Scientist: The surface this nanobody covers is a patch of strands, loops and a helical turn, where aromatic side chains lie among charged ones. It belongs to a cyclophilin-like domain-containing protein from Campylobacter.

The target sequence is: MRKILAIFMLFAGLNLAAEEKMQNLKIVLKSSNGEATAILDDTAAARSFAAQLPLTLNLEDYGGHEKVAKLPKPLDTRGAPSGSDGKKGEISYFAPWNNFVIYYGYQPYYEGIVRLGVIEGDVSSVVKDGQIKIELVK

The starting nanobody is: QVQLVESGGGLVQAGDSLRLSCAASGRSFGYADLGWFRQAPGKERERVASINMYGNSTDYADSVKGRFTISRDNAKRTLYLQMNTLKPEDTAVYYCAATLSRWDDYWGQGTQVTVSS

This is the structural model for those sequences.
Amino acid sequence: MRKILAIFMLFAGLNLAAEEKMQNLKIVLKSSNGEATAILDDTAAARSFAAQLPLTLNLEDYGGHEKVAKLPKPLDTRGAPSGSDGKKGEISYFAPWNNFVIYYGYQPYYEGIVRLGVIEGDVSSVVKDGQIKIELVK
Amino acid sequence: QVQLVESGGGLVQAGDSLRLSCAASGRSFGYADLGWFRQAPGKERERVASINMYGNSTDYADSVKGRFTISRDNAKRTLYLQMNTLKPEDTAVYYCAATLSRWDDYWGQGTQVTVSS
């Protein structure tokens, strides 16, 4: 009967790890072209971003591979590396300009980039200049 | 704080070339959008060229397209303007400008370019 308890403890540990991954915050981005959802990272920056939601921002193009808008308040970047690259589908914060960023192309490593999360699937509905509304998914 | 210092101006003849430089002091150069502006006597200051912080997006006034080239070297903290095929109407004081945020525009003192016919 010794083998039943050991097996049960192993499966319980694996289930806990799976449940932790399912608790990342989810947001919806709404534009005149439609909607996309994104999963936020479990970071101080992503949590401080979520705490400002809902937001209405005005996106503009920058550099031909990203859309940007200034945030109302700075984010908490504790524990973030000094910079990052930006990949298509990522949402990020550019600390020097206090910008919210959506990447629709590749940005090589730049000091000041802090990743917030990733858009699920196609980004085309939210890669557009103009108004975007961002809300937590309940 | 950022200080910007232009150099490379002078008196030249029509058809000549000049290269302007703008040296920056301070750590914020790599986070700035940069531009060249000019002001001729009795005229308003006008934008000549601009370049984003990545160096991958530039814009030019119609009057200088094809003749002037803006570039930047972030390692040297220097902005450049290559001015080819200069005309008398290019005579002006040329200013370097840096935008670090909506509220933080910085200007150099200017360098005179005079193009004689």
């Amino acid at each position: 009967m010794r083998k039943i308890l050991a097996i049960f403890m192993l499966f319980a540990g694996l289930n806990l790890a799976a449940e932790e991954k399912m608790q990342n915050l989810k947001i919806v981005l709404k534009s005149s072209n439609g909607e996309a959802t994104a999963i936020l990272d479990d970071t101080a920056a992503a949590r401080s971003f979520a705490a400002q939601l809902p937001l209405t921002l005005n996106l503009e193009d920058y550099g031909g591979h990203e859309k940007v808008a200034k945030l109302p308040k700075p984010l908490d970047t504790r524990g973030a590396p000094s910079g990052s690259d930006g990949k298509k589908g990522e949402i990020s914060y550019f600390a020097p300009w206090n910008n919210f960023v959506i990447y629709y192309g590749y940005q090589p490593y730049y000091e000041g980039i802090v990743r917030l999360g990733v858009i699920e699937g196609d980004v085309s509905s939210v890669v557009k200049d103009g108004q975007i509304k961002i809300e937590l998914v309940k | 704080q950022v200080q910007l210092v232009e150099s490379g101006g002078g008196l030249v003849q029509a058809g000549d070339s000049l290269r302007l430089s703008c040296a920056a002091s301070g750590r914020s150069f790599g986070y700035a959008d940069l531009g060249w502006f000019r002001q001729a006597p009795g005229k308003e200051r006008e934008r000549v060229a601009s370049i984003n912080m990545y160096g991958n997006s530039t814009d030019y006034a119609d009057s200088v397209k094809g003749r002037f080239t803006i570039s930047r070297d972030n390692a040297k903290r220097t902005l450049y303007l290559q001015m080819n095929t200069l005309k008398p109407e290019d005579t002006a004081v040329y200013y370097c400008a840096a935008t670090l945020s909506r509220w933080d525009d910085y200007w150099g003192q200017g360098t005179q370019v005079t193009v004689s016919s």

Colleague: Every structure and binding effect here is computed, not measured. Numbering runs sequentially along each chain, without an antibody scheme. Each round is compared with the parent, the best design so far.

Scientist: The first round is Y54->F in the binder's CDR2. Y54 rests against target Y62, H65, E66, Q107 and Y110, and hydrogen-bonds to E66. What happens?

Colleague: Predicted affinity falls. F54 keeps most of the packing but loses E66, although binder M53 picks up target W97. The missing hydroxyl, and with it the hydrogen bond, is the likely cost.

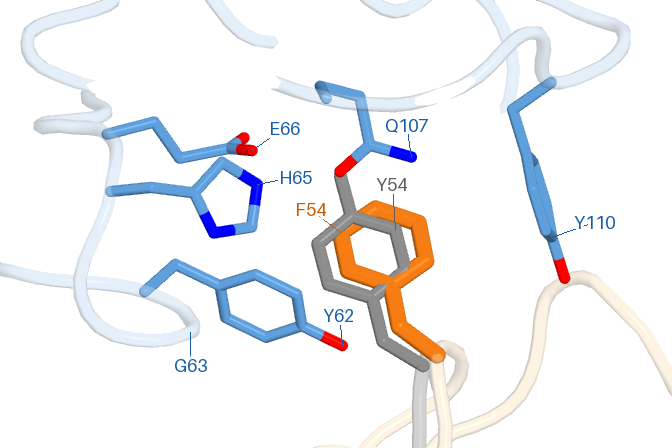
Y54->F near target Y62, H65, E66 and Y110, with the old side chain gray, the new one orange and target residues blue. Here and below, any dashes link polar atoms that lie close in one sampled model; the text goes by what most predictions agree on, which may be fewer bonds.

Scientist: What about D33->S with M53->L? In CDR1, D33 hydrogen-bonds to and leans on target Y62. M53, in CDR2, touches Y62, F94 and Y110, and has a backbone hydrogen bond to Y62.

Colleague: Predicted affinity falls sharply, and no reliable binding mode emerges. Disturbing both partners of Y62 may be too much, but their effects can't be separated.

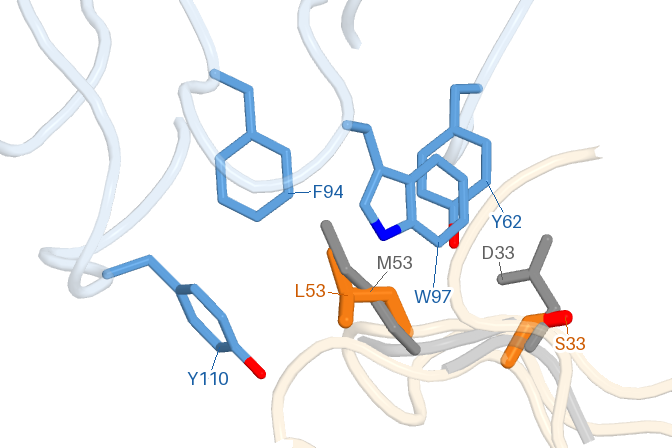
D33->S and M53->L beside target Y62, F94, W97 and Y110.

Scientist: Next is S101->G in CDR3, where serine only grazes target W97.

Colleague: Predicted affinity rises, so G101 enters the parent. Glycine also just brushes W97, but binder R102 now forms a salt bridge with target E60, W103 meets target K70, and M53 reaches W97. Glycine's backbone freedom probably lets the loop settle closer.

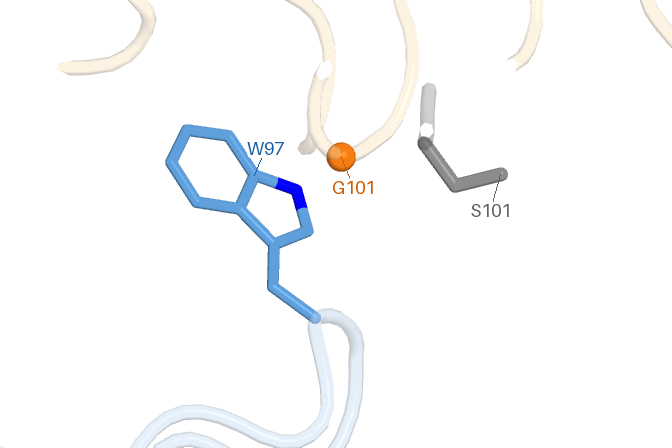
S101->G next to target W97.

Scientist: And G30->K with W103->E? G30, in CDR1, makes a backbone hydrogen bond to target Y110, while W103 lies against target K70.

Colleague: The pair brings a rise in predicted affinity and is carried forward. K30 keeps the backbone bond and adds a salt bridge to target E111, while E103 forms one with K70. Matching opposite charges plausibly helps, though neither edit can be credited alone.

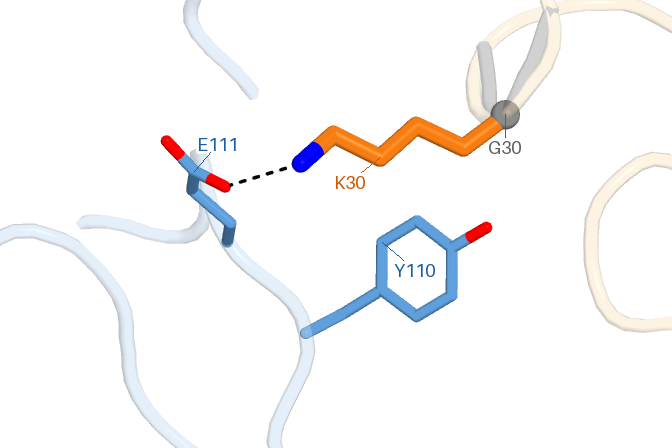
G30->K with target Y110 and E111.

Scientist: Now Y54->V and G101->Q, replacing the tyrosine bonded to target E66 and the glycine beside target W97.

Colleague: Predicted affinity falls steeply, with no trustworthy placement of the nanobody. Valine lacks the ring and hydroxyl, and glutamine may restrict CDR3. Either could be responsible.

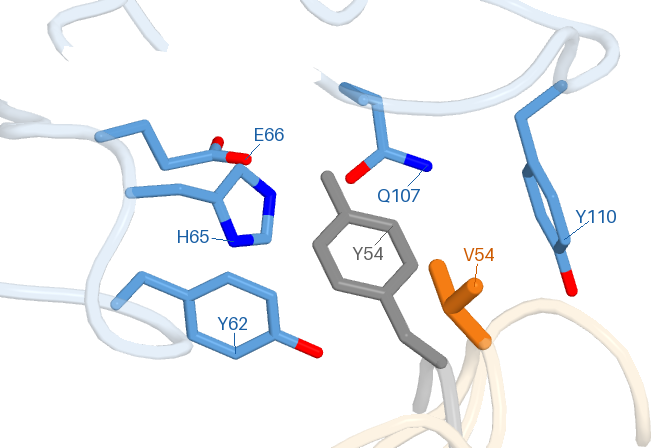
Y54->V among target Y62, H65, E66, Q107 and Y110.

Scientist: How about Y31->L with R102->D? Y31, in CDR1, contacts target F94, P96 and Y110, with hydrogen bonds involving its own backbone at W97 and the target's backbone at E111. R102 pairs with target E60.

Colleague: There is a large fall in predicted affinity. L31 retains only P96 and the W97 bond. D102 touches target K70, and the salt bridges to both E60 and K70 disappear. Leucine seems too small for the aromatic patch, and aspartate cannot pair with a glutamate.

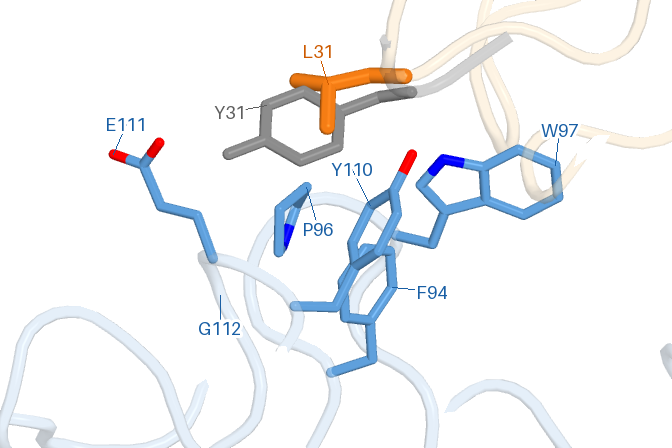
Y31->L near target F94, P96, W97, Y110 and E111.

Scientist: Take Y54->S with G101->Y, again changing the ring against target Y62 and Y110 and the glycine near W97.

Colleague: Predicted affinity falls a long way, and the modelled complex is uncertain. Serine offers a hydroxyl but probably lacks the reach, while tyrosine might crowd CDR3.

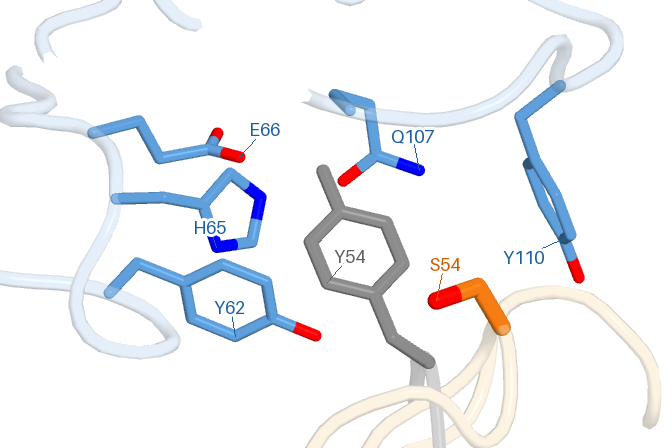
Y54->S with target Y62, H65, E66, Q107 and Y110.

Scientist: Then D33->E and M53->E? In this parent both touch and hydrogen-bond to target Y62, and both contact W97. M53 also lies against F94 and Y110, with a backbone bond to the latter.

Colleague: Predicted affinity falls heavily, leaving no dependable pose. Burying a charge among aromatic rings is likely costly, though the longer acid at 33 could also fit poorly.

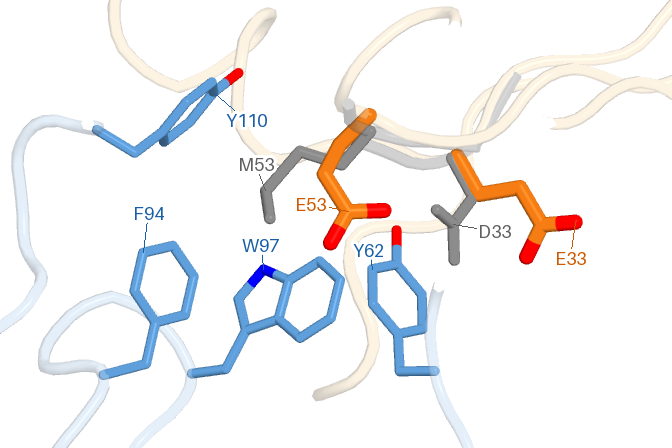
D33->E and M53->E, laid onto the earlier design's pose, near target Y62, F94, W97 and Y110.

Scientist: Suppose Y31->R comes with Y54->F, changing the ring on target F94 and P96 and the one bonded to E66.

Colleague: The fall in predicted affinity is large, and no convincing arrangement is found. Y54->F alone was milder on an earlier parent, which suggests arginine suits the nonpolar patch poorly.

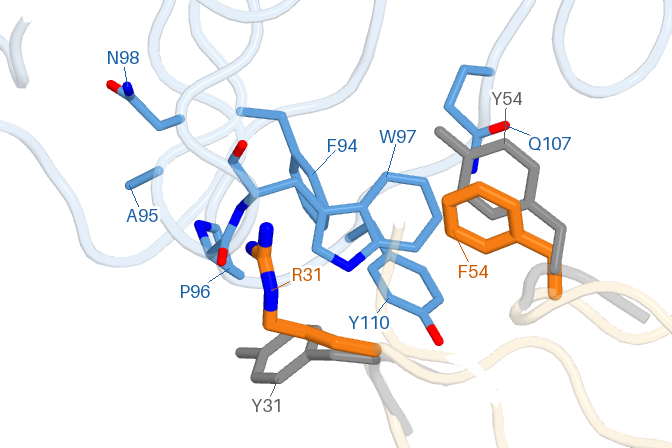
Y31->R and Y54->F, laid onto the earlier design's pose, near target F94, P96, W97, Q107 and Y110.

Scientist: What does Y54->F do by itself on this parent, where Y54 still bonds to target E66?

Colleague: Again predicted affinity falls. The ring stays against Y62, H65, Q107 and Y110 but loses E66. The same result on two parents supports a role for the hydroxyl.

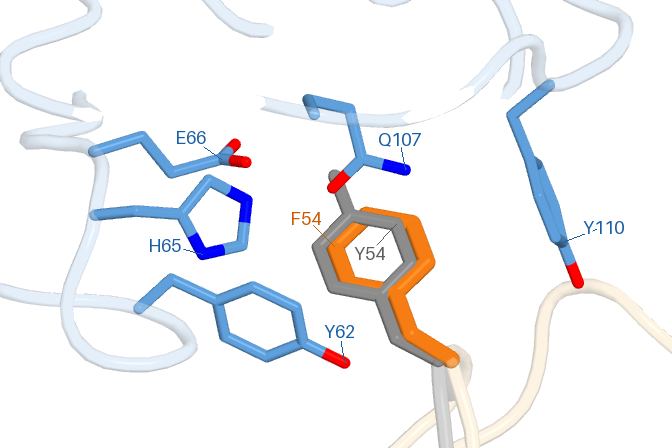
Y54->F beside target Y62, H65, E66, Q107 and Y110.

Scientist: Consider Y31->P with Y54->N. Both tyrosines touch target Y110, with Y31 also on F94 and P96, and Y54 on Y62 and H65.

Colleague: Predicted affinity falls markedly, without a credible bound structure. Two rings' worth of packing is presumably lost, and proline also lacks a backbone NH to donate.

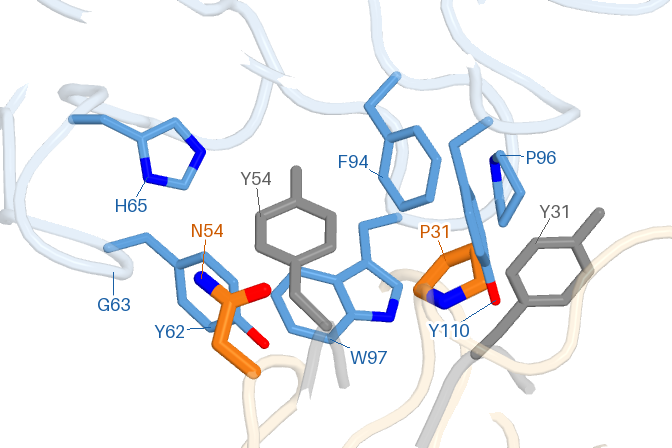
Y31->P and Y54->N near target Y62, H65, F94, P96, W97 and Y110.

Scientist: And Y31->G alone, removing the side chain that covers target F94, P96 and Y110?

Colleague: That gives a steep fall in predicted affinity and no settled pose. Backbone hydrogen bonding is apparently not enough here, although glycine may also loosen CDR1.

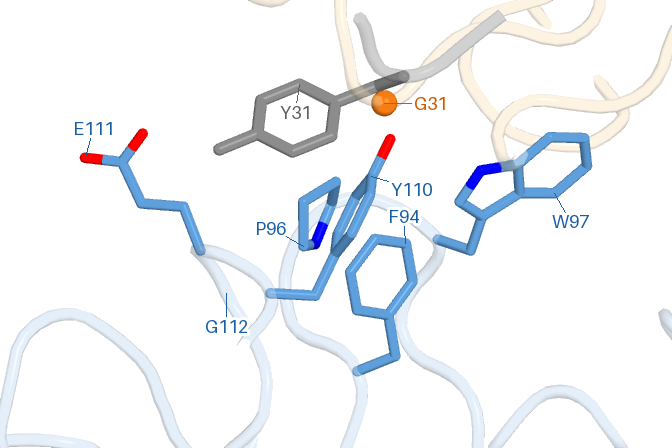
Y31->G with target F94, P96, W97, Y110 and E111.

Scientist: Next, Y54->R, in place of the tyrosine that lies on target Y62 and H65 and bonds to E66.

Colleague: Predicted affinity falls sharply. R54 forms a salt bridge with E66, hydrogen-bonds to Q107 and touches Y110. However, it leaves Y62 and H65, and binder N56 loses its bond to the backbone of target G63. The charge pair seemingly cannot replace the ring's fit.

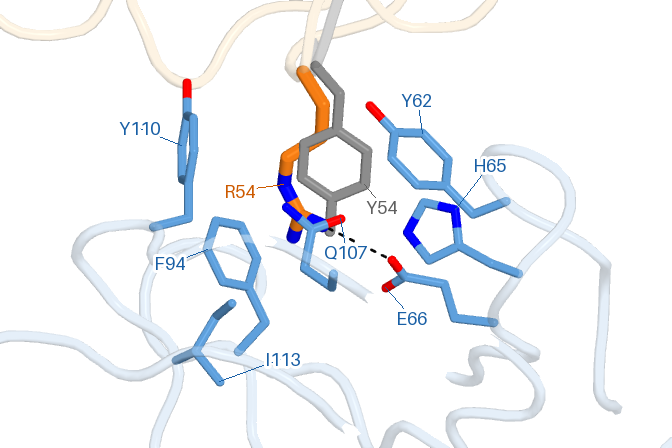
Y54->R among target Y62, H65, E66, Q107 and Y110.

Scientist: What of Y31->W with L100->F? Y31 sits on target F94, P96 and Y110, while L100, in CDR3, has no consistent target contact.

Colleague: Predicted affinity rises, and this becomes the parent. W31 keeps F94, P96 and both hydrogen bonds, and packs against E111 instead of Y110. F100 only skims W97. The broader ring may cover the patch better, but F100 could contribute by shaping CDR3.

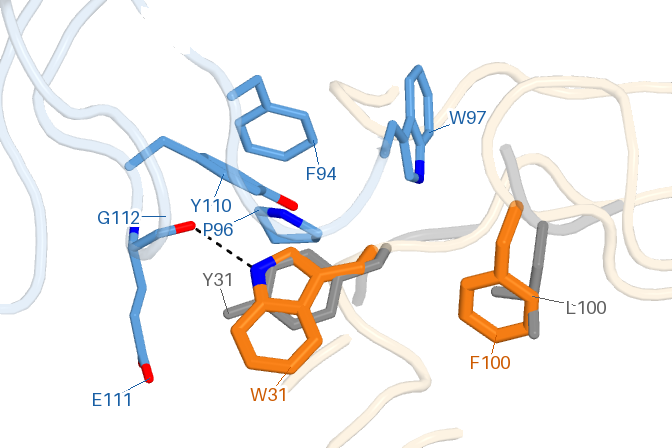
Y31->W and L100->F near target F94, P96, W97, Y110 and E111.

Scientist: Now M53->L with Y54->N. M53 nestles among target Y62, F94, W97 and Y110, and Y54 spans Y62, H65, E66, Q107 and Y110.

Colleague: Predicted affinity falls substantially. L53 preserves methionine's contacts and adds a backbone bond to Y110. N54 only bonds to Q107 and touches Y110, and binder N56 lets go of target G63. That points toward position 54, without clearing leucine.

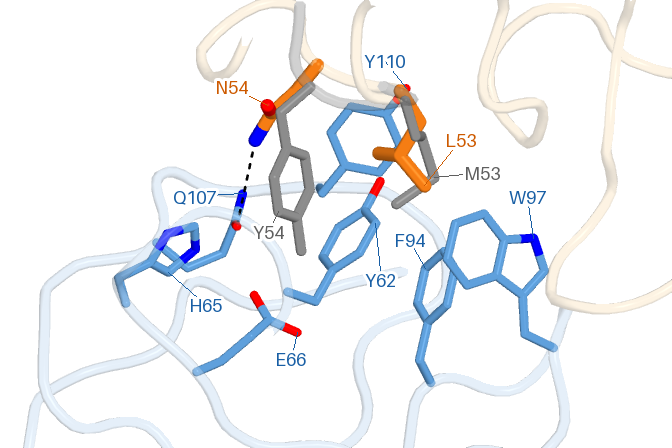
M53->L and Y54->N with target Y62, H65, E66, F94, W97, Q107 and Y110.

Scientist: And N52->S with R102->Q? N52, in CDR2, rests on target Y62, and R102 forms the salt bridge to E60.

Colleague: Predicted affinity falls. S52 hardly reaches Y62, and neutral Q102 touches target K70 instead of pairing with E60. The bond from binder N56 to G63 and the bridge from E103 to K70 also go. Both R102 replacements coincide with losing that bridge, so arginine may help position its neighbor.

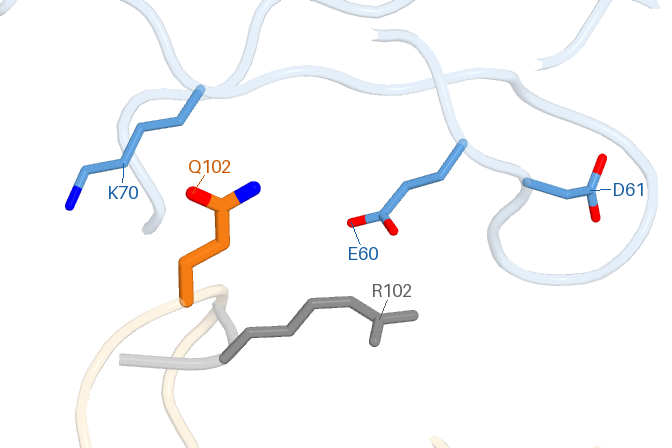
R102->Q near target E60, D61 and K70.

Scientist: Which design is best overall?

Colleague: The one carrying G30->K, Y31->W, L100->F, S101->G and W103->E. Its predicted affinity is far above the starting nanobody's, and its interface is modelled with confidence.

Its sequence is: QVQLVESGGGLVQAGDSLRLSCAASGRSFKWADLGWFRQAPGKERERVASINMYGNSTDYADSVKGRFTISRDNAKRTLYLQMNTLKPEDTAVYYCAATFGREDDYWGQGTQVTVSS

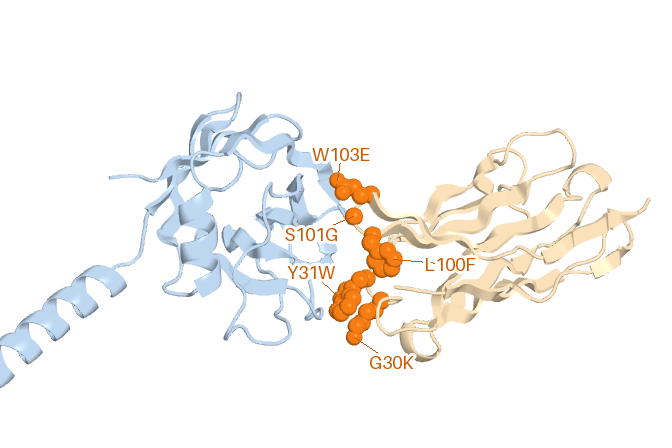
The whole final complex, with the target pale blue, the binder pale orange and side chains that differ from the start as orange spheres.

Scientist: So what does this target want from a binder?

Colleague: The predictions favor a large aromatic at binder position 31, over target F94 and P96, and tyrosine at 54, with its ring against Y62, H65 and Y110 and its hydroxyl at E66. They favor keeping nonpolar M53 among the target's rings, D33 and N52 at Y62, and N56 at G63, though none of these was changed alone.

Around that core, they favor glycine at 101 and complementary charges: binder K30, R102 and E103 facing target E111, E60 and K70. They disfavor small or charged residues at 31 and 54, and even losing the hydroxyl at 54. Less certainly, since those edits came in pairs, they argue against an acid at 53 and against giving up the positive charge at 102.